The site on this mycobacterial GreA/GreB C-terminal domain-containing protein poses a mixed chemical problem: acidic side chains and exposed backbone lie among hydrophobic patches, so a binder must cover nonpolar surface without leaving polar groups unpartnered. The binder here is an antibody Fv, numbered sequentially along each chain. All structures and outcomes are computed predictions, not measurements.

Target: MPSTNGIDARDQLILDGQAVPGAWVTVSFNGDPDDTDVFQLVLPAEAKALGDTCSVECPLGKALVATHIGETRRYMTESGRSMAITVLAVDSVNPNATAGR

Starting design: VH: QVQLVESGGGVVRPGRSLRLSCAASGFSLGAKSMNWVRQAPGKGLEWVAYIHFDTGDTYYRDSVKGRFTISRDDSKNTLYLQMNSLRTEDTAVYYCARFINVPPPDSPPYPAMDVWGLGTTVTVSS VL: DIVMTQSPLSLSVTPGEPASISCRSSQSLVDSEGRNALDWYLQKPGHSPQLLIYLASNRFSGVPDRFSGSGSGTEYTLKISRVEAEDVGVYYCMQQLELPITFGQGTKLEIK

Modelled complex:
């Protein structure tokens, strides 16, 4: 059952704009408003080979966990490039079952 | 503005190697999951390989596993396909294609191959 | 591997008339989130493929509204309400539910 009787702690963090496991995070890269992407931040056991998940233990996910909308962080890609990433949105939206349905 | 351009195709004999390049412009290649997809003459599309944007893990169709290696060099914004032990069945046009998640707020995010390169032709013949 | 089967493999249409292309998968394409992991691509003559429809029914940016997709589970349909000359090419369905990613055989659309 969803936590409809009260917002669980994770959902409250997402409502406050914090990137936590389970959240859908929209970002921009290197300050470029046209270089954006969205993915779901997940625990390692939930990561999928194909699709839109980003593990909290991998370089990008590690940089994003616990950030808030408007924050910029830098991370190293696996090939050693330093990249800047800015959080544009954090949503609790589940694919195809979004709260805005 | 966003563009992918493949190069490195050619005509080679079976058993030889080629390295394909896919130069990206207008976005940061190291932050996107990337694909190689091929098309044999007169045939349909066939997925070849995939590299995950965050983990860097690589995946291959069975017929190329152990012979082909997908990789990238983020400093050059370039994706590669190293093709060893080439066979006549590998003859095809090779495309690179990026995945992008469709951004919120109005629909669930979903990865899609939104940008494809122009293709580079590999011919393996004796 | 998930086998994708398209029909028809070839289609000739008078300009202004509708066209319909079917795609069937060997197993359900519904993912753990309830989404239909099925996309449609068009490869125009001499060009690389371009995305038309994602998640069975969503038009990609810039795709004319005469294109529509429908279906669920194992059966999917792409429709063009009024075919135009620029719609000529080969249409592919693609599943991305699991690796390896697989395409249908393609449906060639021609103008009469």
């Amino acid at each position: 059952m969803p936590s409809t009787n009260g917002i669980d702690a994770r959902d409250q963090l997402i409502l406050d704009g914090q990137a936590v496991p389970g959240a859908w995070v929209t970002v921009s890269f290197n300050g470029d408003p046209d270089d954006t992407d969205v993915f779901q931040l997940v625990l390692p056991a939930e990561a999928k080979a194909l699709g839109d998940t980003c593990s909290v233990e991998c370089p990008l996910g590690k940089a994003l966990v616990a950030t808030h909308i408007g924050e910029t962080r830098r991370y190293m890609t696996e090939s050693g490039r330093s990249m800047a990433i800015t959080v544009l949105a954090v949503d609790s939206v589940n694919p195809n079952a979004t709260a805005g349905r | 503005q966003v563009q992918l351009v493949e190069s490195g195709g050619g005509v080679v004999r079976p058993g030889r190697s080629l390295r394909l390049s896919c130069a990206a412009s207008g976005f940061s290649l190291g932050a996107k999951s990337m694909n190689w997809v091929r098309q044999a003459p007169g045939k349909g599309l066939e997925w070849v390989a995939y590299i995950h944007f965050d983990t860097g893990d690589t995946y291959y169709r069975d017929s190329v596993k152990g012979r082909f290696t997908i990789s990238r060099d983020d400093s050059k914004n370039t994706l590669y396909l190293q093709m060893n032990s080439l066979r006549t069945e590998d003859t095809a046009v090779y495309y690179c294609a990026r995945f992008i998640n469709v951004p919120p707020p109005d629909s669930p995010p979903y990865p899609a191959m939104d940008v494809w390169g122009l293709g580079t032709t590999v011919t393996v013949s004796s | 591997d998930i086998v994708m089967t398209q029909s028809p493999l070839s289609l000739s249409v008078t300009p202004g008339e509708p066209a319909s292309i079917s795609c069937r998968s060997s197993q359900s394409l519904v993912d753990s989130e309830g989404r239909n992991a099925l996309d449609w691509y068009l490869q125009k003559p001499g060009h690389s493929p371009q995305l038309l429809i994602y998640l069975a029914s969503n038009r990609f940016s810039g795709v004319p509204d005469r294109f529509s997709g429908s279906g669920s589970g194992t059966e999917y349909t792409l429709k063009i309400s009024r075919v135009e000359a620029e719609d000529v090419g080969v249409y592919y369905c693609m599943q991305q539910l699991e690796l390896p990613i697989t395409f249908g055989q393609g449906t060639k659309l021609e103008i009469k």

Binder residues are marked heavy or light.

## Round 1: Heavy 108 and light 33

Changing heavy proline 108 to glycine and light glutamate 33 to asparagine decreases predicted affinity. Heavy Pro108, in CDR-H3, only grazes target Asn94, and light Glu33, in CDR-L1, has no steady partner. The variant cannot be placed reliably, which these sparse contacts do not explain. The starting sequence remains the working design.

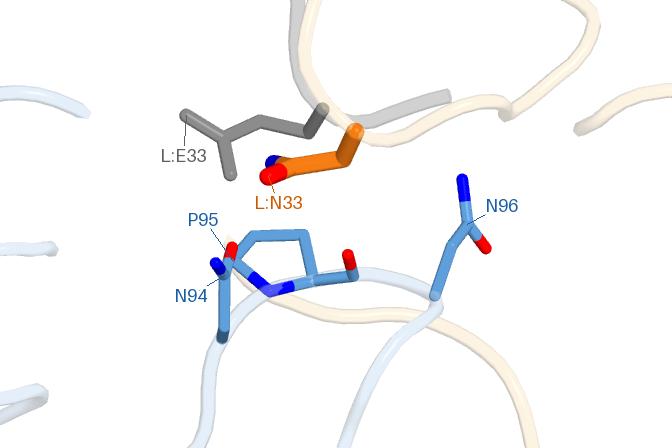
Light glutamate 33 (gray) to asparagine (orange), overlaid on the earlier pose, with target Asn94, Pro95 and Asn96 in blue. These views use one predicted model apiece and draw its polar contacts as dashes; the text goes by what most predictions agree on, which may be fewer bonds.

## Round 2: Heavy 54 and 100

Introduced together, heavy aspartate 54 to tryptophan and heavy isoleucine 100 to valine compromise computed affinity. Heavy Asp54, in CDR-H2, rests against target Leu60 and hydrogen-bonds to its backbone, while heavy Ile100 makes no lasting contact. Replacing a small hydrogen-bond acceptor with a bulky ring is the likelier cause, but the changes are paired and the new pose is uncertain. Neither is kept.

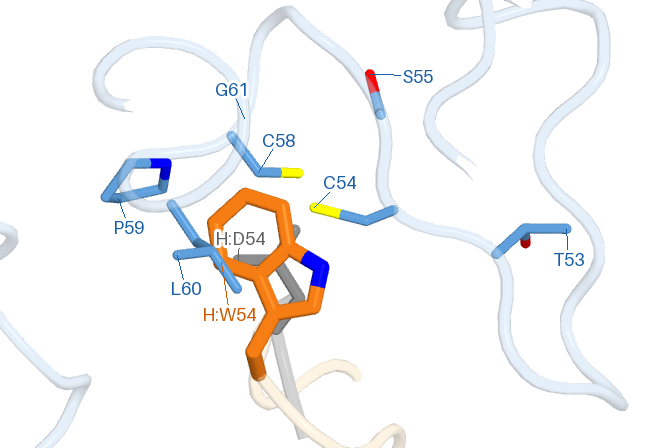
Heavy aspartate 54 to tryptophan, with target Cys58, Pro59, Leu60 and Gly61.

## Round 3: Heavy 32 and 100

With heavy lysine 32 to arginine and heavy isoleucine 100 to lysine, the modelled interface is far better than the working design's. Heavy Arg32, in CDR-H1, keeps the salt bridges to target Asp35 and Asp37 and the hydrogen bond to the Thr36 backbone, and adds packing against Asp37. Heavy Lys100 also bonds to the backbone of target Thr36, which isoleucine's side chain cannot do. Long, positive donors plausibly suit this acidic stretch. Both changes carry forward and share the credit.

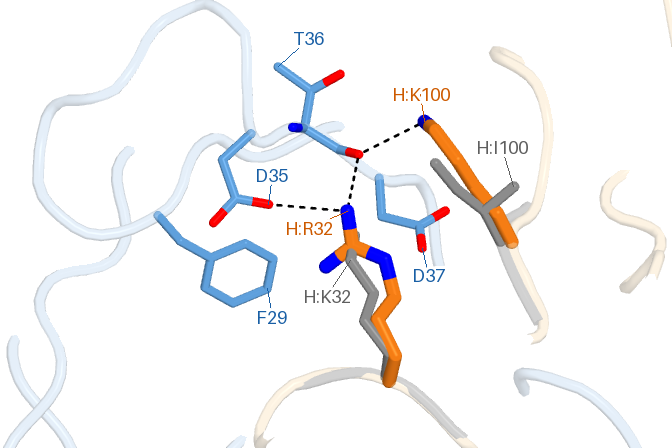
Heavy lysine 32 to arginine and isoleucine 100 to lysine, with target Asp35, Thr36 and Asp37.

## Round 4: Heavy 55 and 103

Heavy threonine 55 to serine with heavy proline 103 to valine is a predicted winner for binding. Heavy Ser55 only brushes target Cys58, where threonine packs. Heavy Val103, unlike the proline, engages target Asn96 through packing and a hydrogen bond from its own backbone, and the heavy Ser107 backbone gains a bond to target Asn94. Removing proline may let CDR-H3 settle differently, although neither change is tested alone. Both are kept.

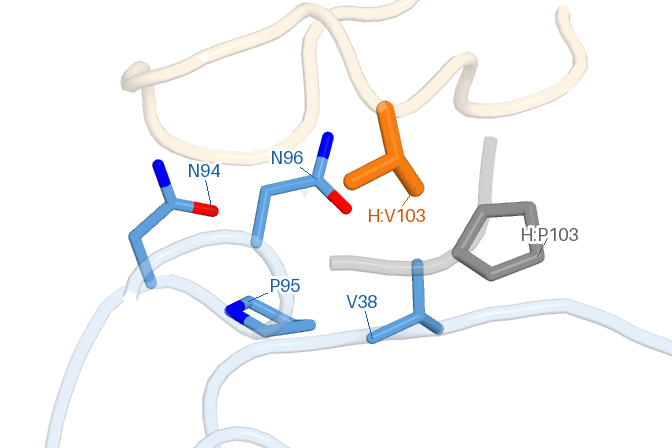
Heavy proline 103 to valine, the old binder overlaid on the new pose, with target Asn94 and Asn96.

## Round 5: Heavy 54

Changing heavy aspartate 54 to glutamine greatly decreases predicted affinity. The aspartate now lies against target Cys58, Pro59 and Leu60 and bonds to the backbone of Leu60 and Gly61. It probably caps this short helix, whose free backbone NH groups would suit a carboxylate. The longer, neutral glutamine shifts toward target Cys54 and Ser55, bonding to the Ser55 backbone instead. Aspartate stays.

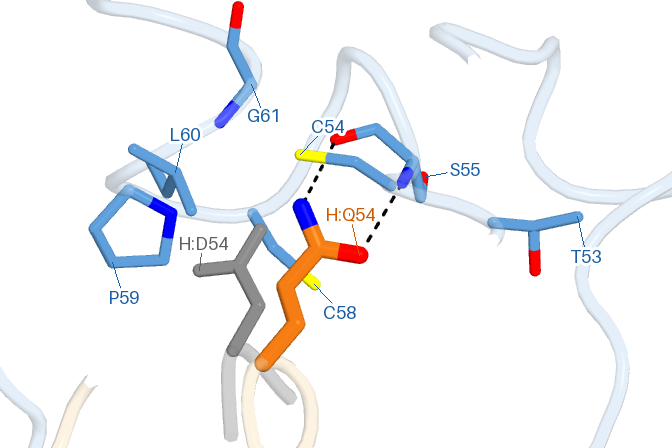
Heavy aspartate 54 to glutamine, with target Ser55, Cys58, Leu60 and Gly61.

## Round 6: Heavy 54

Heavy aspartate 54 to methionine gives a severely compromised computed affinity. Methionine contacts target Cys54, Cys58 and Leu60 but makes no hydrogen bond to the helix. Elsewhere, heavy Phe53 loses its packing on target Cys54, and heavy Asp74 and Asn101 lose backbone bonds to target Ser79 and Asp37, respectively. Nonpolar contact apparently cannot replace the carboxylate, and the change is dropped.

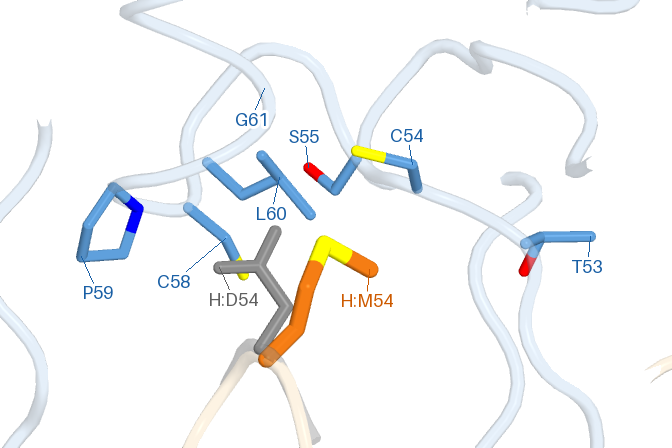
Heavy aspartate 54 to methionine, with target Cys54, Cys58 and Leu60.

## Round 7: Heavy 108

The modelled interface for heavy proline 108 to glycine is far worse than the working design's. The proline now sits against target Trp24, whereas the variant finds no dependable pose. Glycine removes a packing surface and loosens the loop, and either effect could matter. Proline stays.

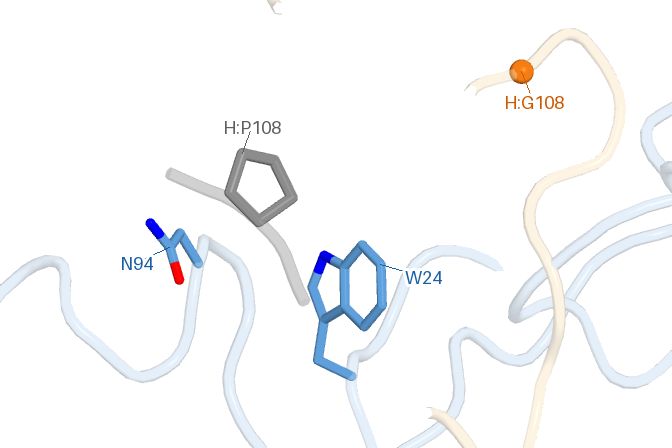
Heavy proline 108 to glycine, overlaid on the earlier pose, with target Trp24 and Asn94.

## Round 8: Heavy 53 and 108

Heavy phenylalanine 53 to leucine with heavy proline 108 to tyrosine is about neutral for predicted binding. Heavy Leu53 retains target Phe39 but trades Cys54 and Leu60 for Asp52. Heavy Tyr108 retains target Trp24 and adds Pro95, while heavy Pro111 loses target Gly51. Both replacements still offer nonpolar surface, which may explain the tolerance, though a gain could be masking a loss. Neither is adopted.

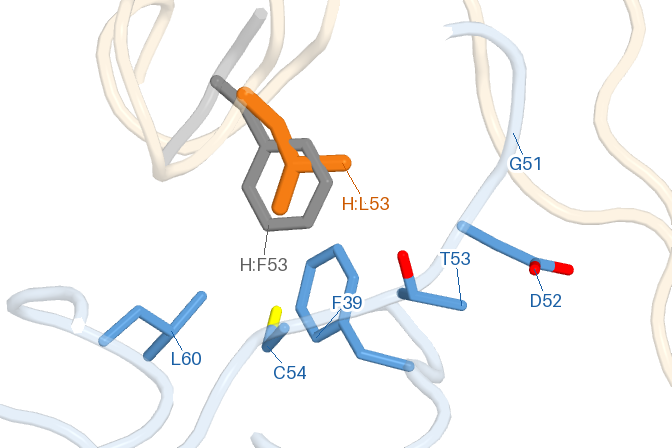
Heavy phenylalanine 53 to leucine, with target Phe39, Asp52, Cys54 and Leu60.

## Round 9: Heavy 56 and 101

Changing heavy glycine 56 to aspartate and heavy asparagine 101 to tyrosine sharply decreases expected affinity. Heavy Asp56 presses against target Glu78, which glycine merely skims, bringing like charges together. Heavy Tyr101 exchanges hydrogen bonds with target Asp37 and Val38 for bonds to the Gly51 and Asp52 backbone, and heavy Asp74 loses its backbone bond to target Ser79. Either repulsion or rearrangement could be responsible. Both changes are discarded.

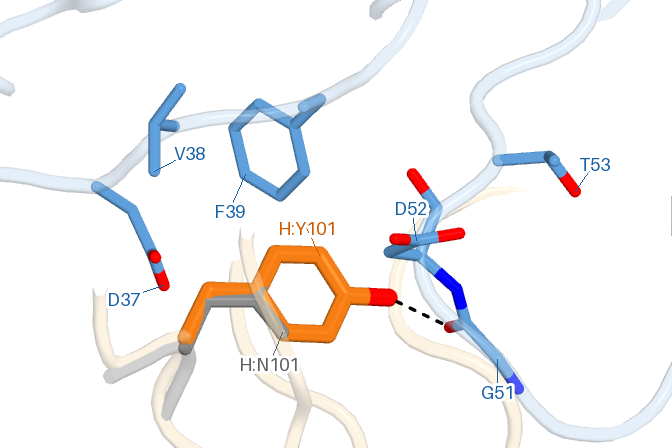
Heavy asparagine 101 to tyrosine, with target Asp37, Val38, Gly51 and Asp52.

## Round 10: Heavy 50 and 55

Introduced together, heavy tyrosine 50 to leucine and heavy serine 55 to tyrosine compromise predicted affinity. Heavy Tyr50 covers target Ala49 and Leu50 and bonds to the Ala49 backbone; leucine lacks the hydroxyl and hardly reaches either residue. New packing, by heavy Tyr55 on target Ser55 and Cys58 and by heavy His52 on target Ala49, apparently does not compensate. The working design stands.

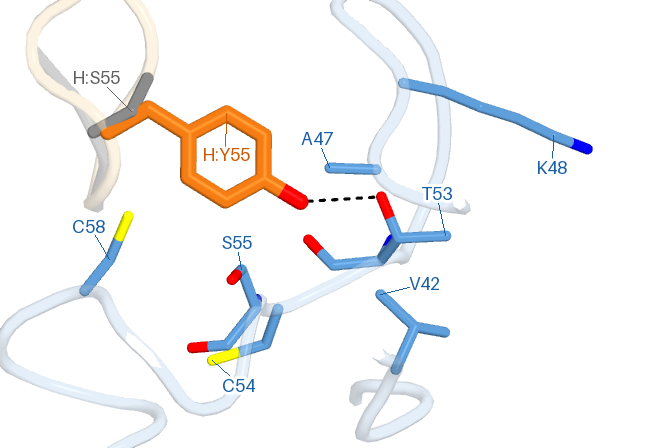
Heavy serine 55 to tyrosine, with target Ser55 and Cys58.

## Round 11: Heavy 31

With heavy alanine 31 to glycine, the computed interface is better than the working design's. The alanine packs against target Phe29, while glycine lightly touches Phe29, Asp37, Phe39 and Met83. These contacts do not readily explain the gain, though losing the methyl group may let CDR-H1 fit more comfortably. Glycine carries forward.

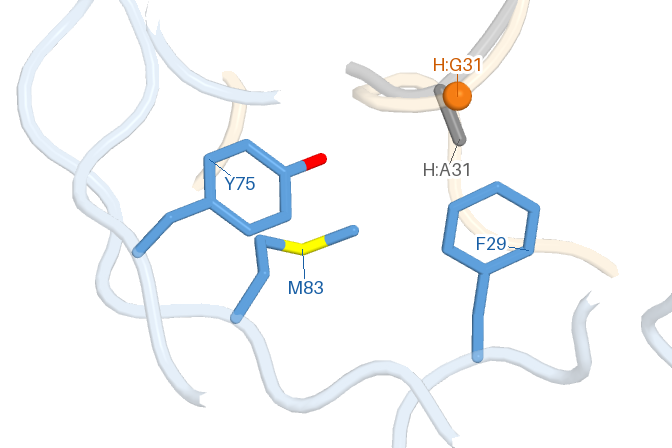
Heavy alanine 31 to glycine, with target Phe29, Tyr75 and Met83.

## Round 12: Heavy 53

Heavy phenylalanine 53 to serine is a predicted loser for binding, by a wide margin. The ring now spans target Phe39, Asp52, Thr53, Cys54 and Leu60, and with serine no convincing pose emerges. A small polar group presumably leaves this largely hydrophobic patch unfilled, whereas leucine in round 8 still covers part of it. Phenylalanine stays.

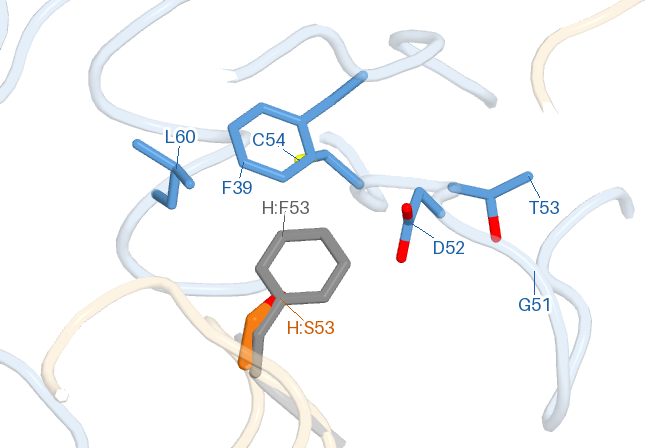
Heavy phenylalanine 53 to serine, overlaid on the earlier pose, with target Phe39, Cys54 and Leu60.

## Round 13: Heavy 52 and 59

Changing heavy histidine 52 to glycine and heavy tyrosine 59 to arginine greatly decreases modelled affinity. Heavy His52 bonds to the backbone of target Thr53, and heavy Tyr59 leans on target Ala49. Removing both rings may undermine CDR-H2, but the variant's placement is too uncertain to say how. Neither change is kept.

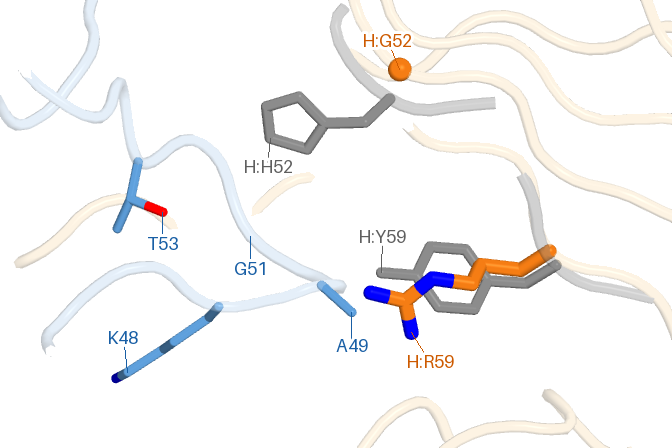
Heavy histidine 52 to glycine and tyrosine 59 to arginine, overlaid on the earlier pose, with target Ala49 and Thr53.

## Round 14: Light 101

Light isoleucine 101 to threonine gives a predicted affinity that is roughly conserved. The smaller CDR-L3 side chain nearly lets go of target Leu50, but light Gln96 picks up that residue, perhaps compensating. Heavy Ser28 gains contact with target Met83, while heavy Tyr50 and Asn101 lose packing on target Ala49 and Val38, respectively. Isoleucine stays.

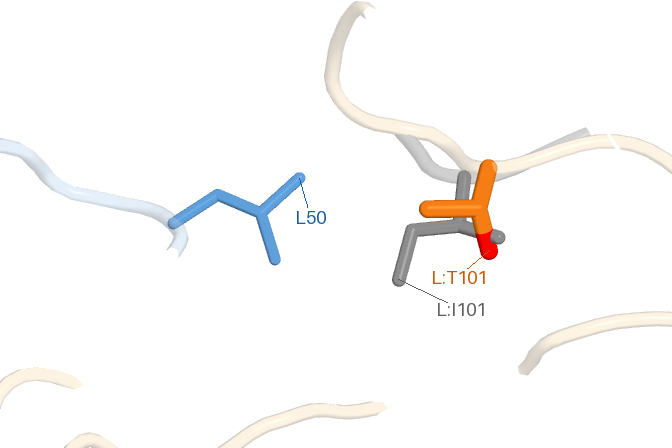
Light isoleucine 101 to threonine, with target Leu50.

## Round 15: Heavy 50 and light 99

The modelled interface for heavy tyrosine 50 to isoleucine with light leucine 99 to methionine is far worse than the working design's. Both original residues contact target Leu50, and the tyrosine also bonds to the target Ala49 backbone. The variant has no reliable pose and is dropped. Together with round 10, this suggests that the tyrosine matters, although neither round isolates it.

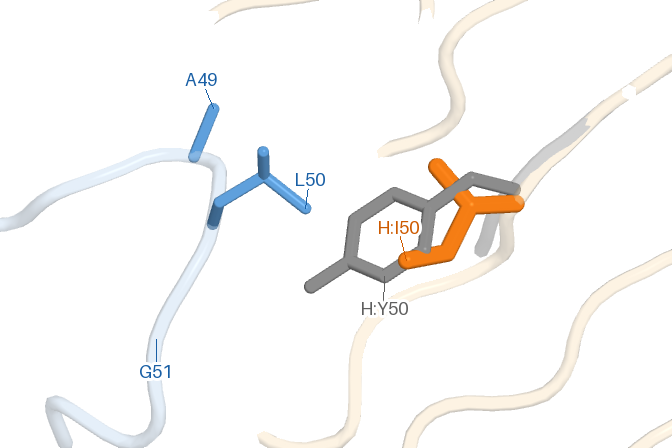
Heavy tyrosine 50 to isoleucine, overlaid on the earlier pose, with target Ala49, Leu50 and Gly51.

## Round 16: Heavy 99 and 105

Heavy phenylalanine 99 to tyrosine with heavy proline 105 to glutamate is about neutral for expected binding. Packing from heavy position 99 on target Leu50 fades to a light touch, and heavy position 105 has no steady partner either way. Heavy Tyr50 gains a bond to the target Gly51 backbone, possibly offsetting lost packing by heavy Phe53 on target Asp52 and heavy Asn101 on target Val38. Neither change is adopted.

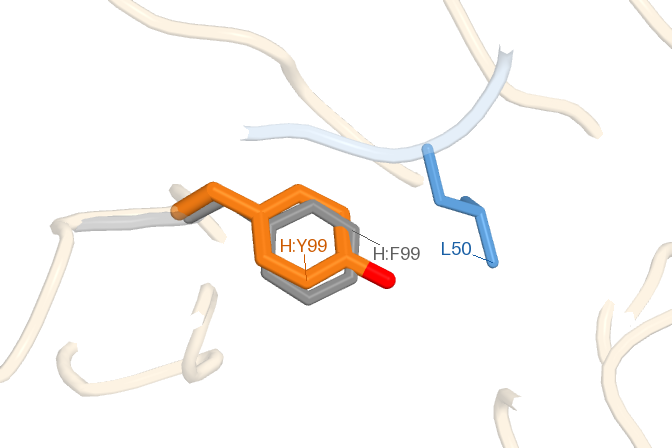
Heavy phenylalanine 99 to tyrosine, with target Leu50.

## Round 17: Heavy 30 and 100

Changing heavy glycine 30 to serine and heavy lysine 100 to glycine greatly decreases predicted affinity. Heavy Ser30, like glycine, only skims the surface around target Tyr75 and Met83. Heavy Gly100 gives up the bond to target Thr36, and bonds from heavy Ser28 to target Asn30 and heavy Asn101 to target Asp37 also disappear. Heavy Ser28 gains packing on target Phe29, and light Glu33 a salt bridge to target Lys48. Losing the lysine seems the likelier cause, and both changes are dropped.

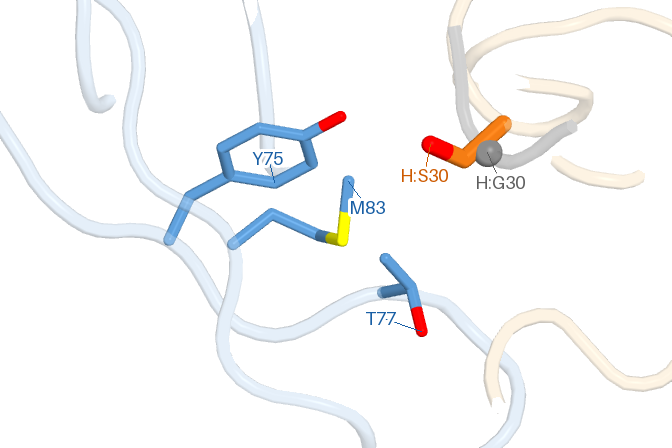
Heavy glycine 30 to serine, with target Tyr75, Thr77 and Met83.

## What the predictions favor

The best design combines rounds 3, 4 and 11, giving heavy Gly31, Arg32, Ser55, Lys100 and Val103. Its interface is modelled with confidence and is predicted to be far better than the starting one.

Final design: VH: QVQLVESGGGVVRPGRSLRLSCAASGFSLGGRSMNWVRQAPGKGLEWVAYIHFDSGDTYYRDSVKGRFTISRDDSKNTLYLQMNSLRTEDTAVYYCARFKNVVPPDSPPYPAMDVWGLGTTVTVSS VL: DIVMTQSPLSLSVTPGEPASISCRSSQSLVDSEGRNALDWYLQKPGHSPQLLIYLASNRFSGVPDRFSGSGSGTEYTLKISRVEAEDVGVYYCMQQLELPITFGQGTKLEIK

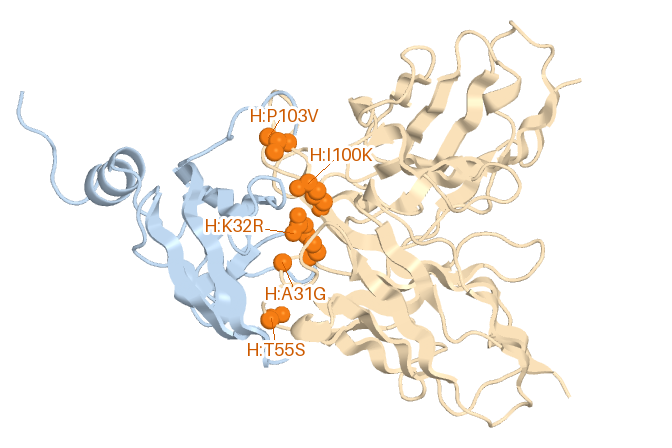
The final complex, with the target pale blue, the binder pale orange and the changed side chains as orange spheres.

The predictions favor positive hydrogen-bond donors at heavy 32 and 100, facing target Asp35 to Asp37, and aspartate at heavy 54 against the helix at target Leu60. They favor a substantial hydrophobic side chain at heavy 53, a ring at heavy 108 against target Trp24, and glycine at heavy 31. Paired changes also support keeping heavy Tyr50, His52 and Asn101, which bond to target backbone. Heavy Phe99 and light Leu99 and Ile101 surround target Leu50 with some tolerance for substitution, while heavy Ser28 and framework Asp74 supply hydrogen bonds whose importance is untested.

The changes to avoid are replacing the carboxylate at heavy 54 with a larger neutral group, a small polar residue at heavy 53, and glycine at heavy 108. Less certainly, the predictions also disfavor aliphatic residues at heavy 50, an acid beside target Glu78, and added packing that costs existing bonds to target backbone.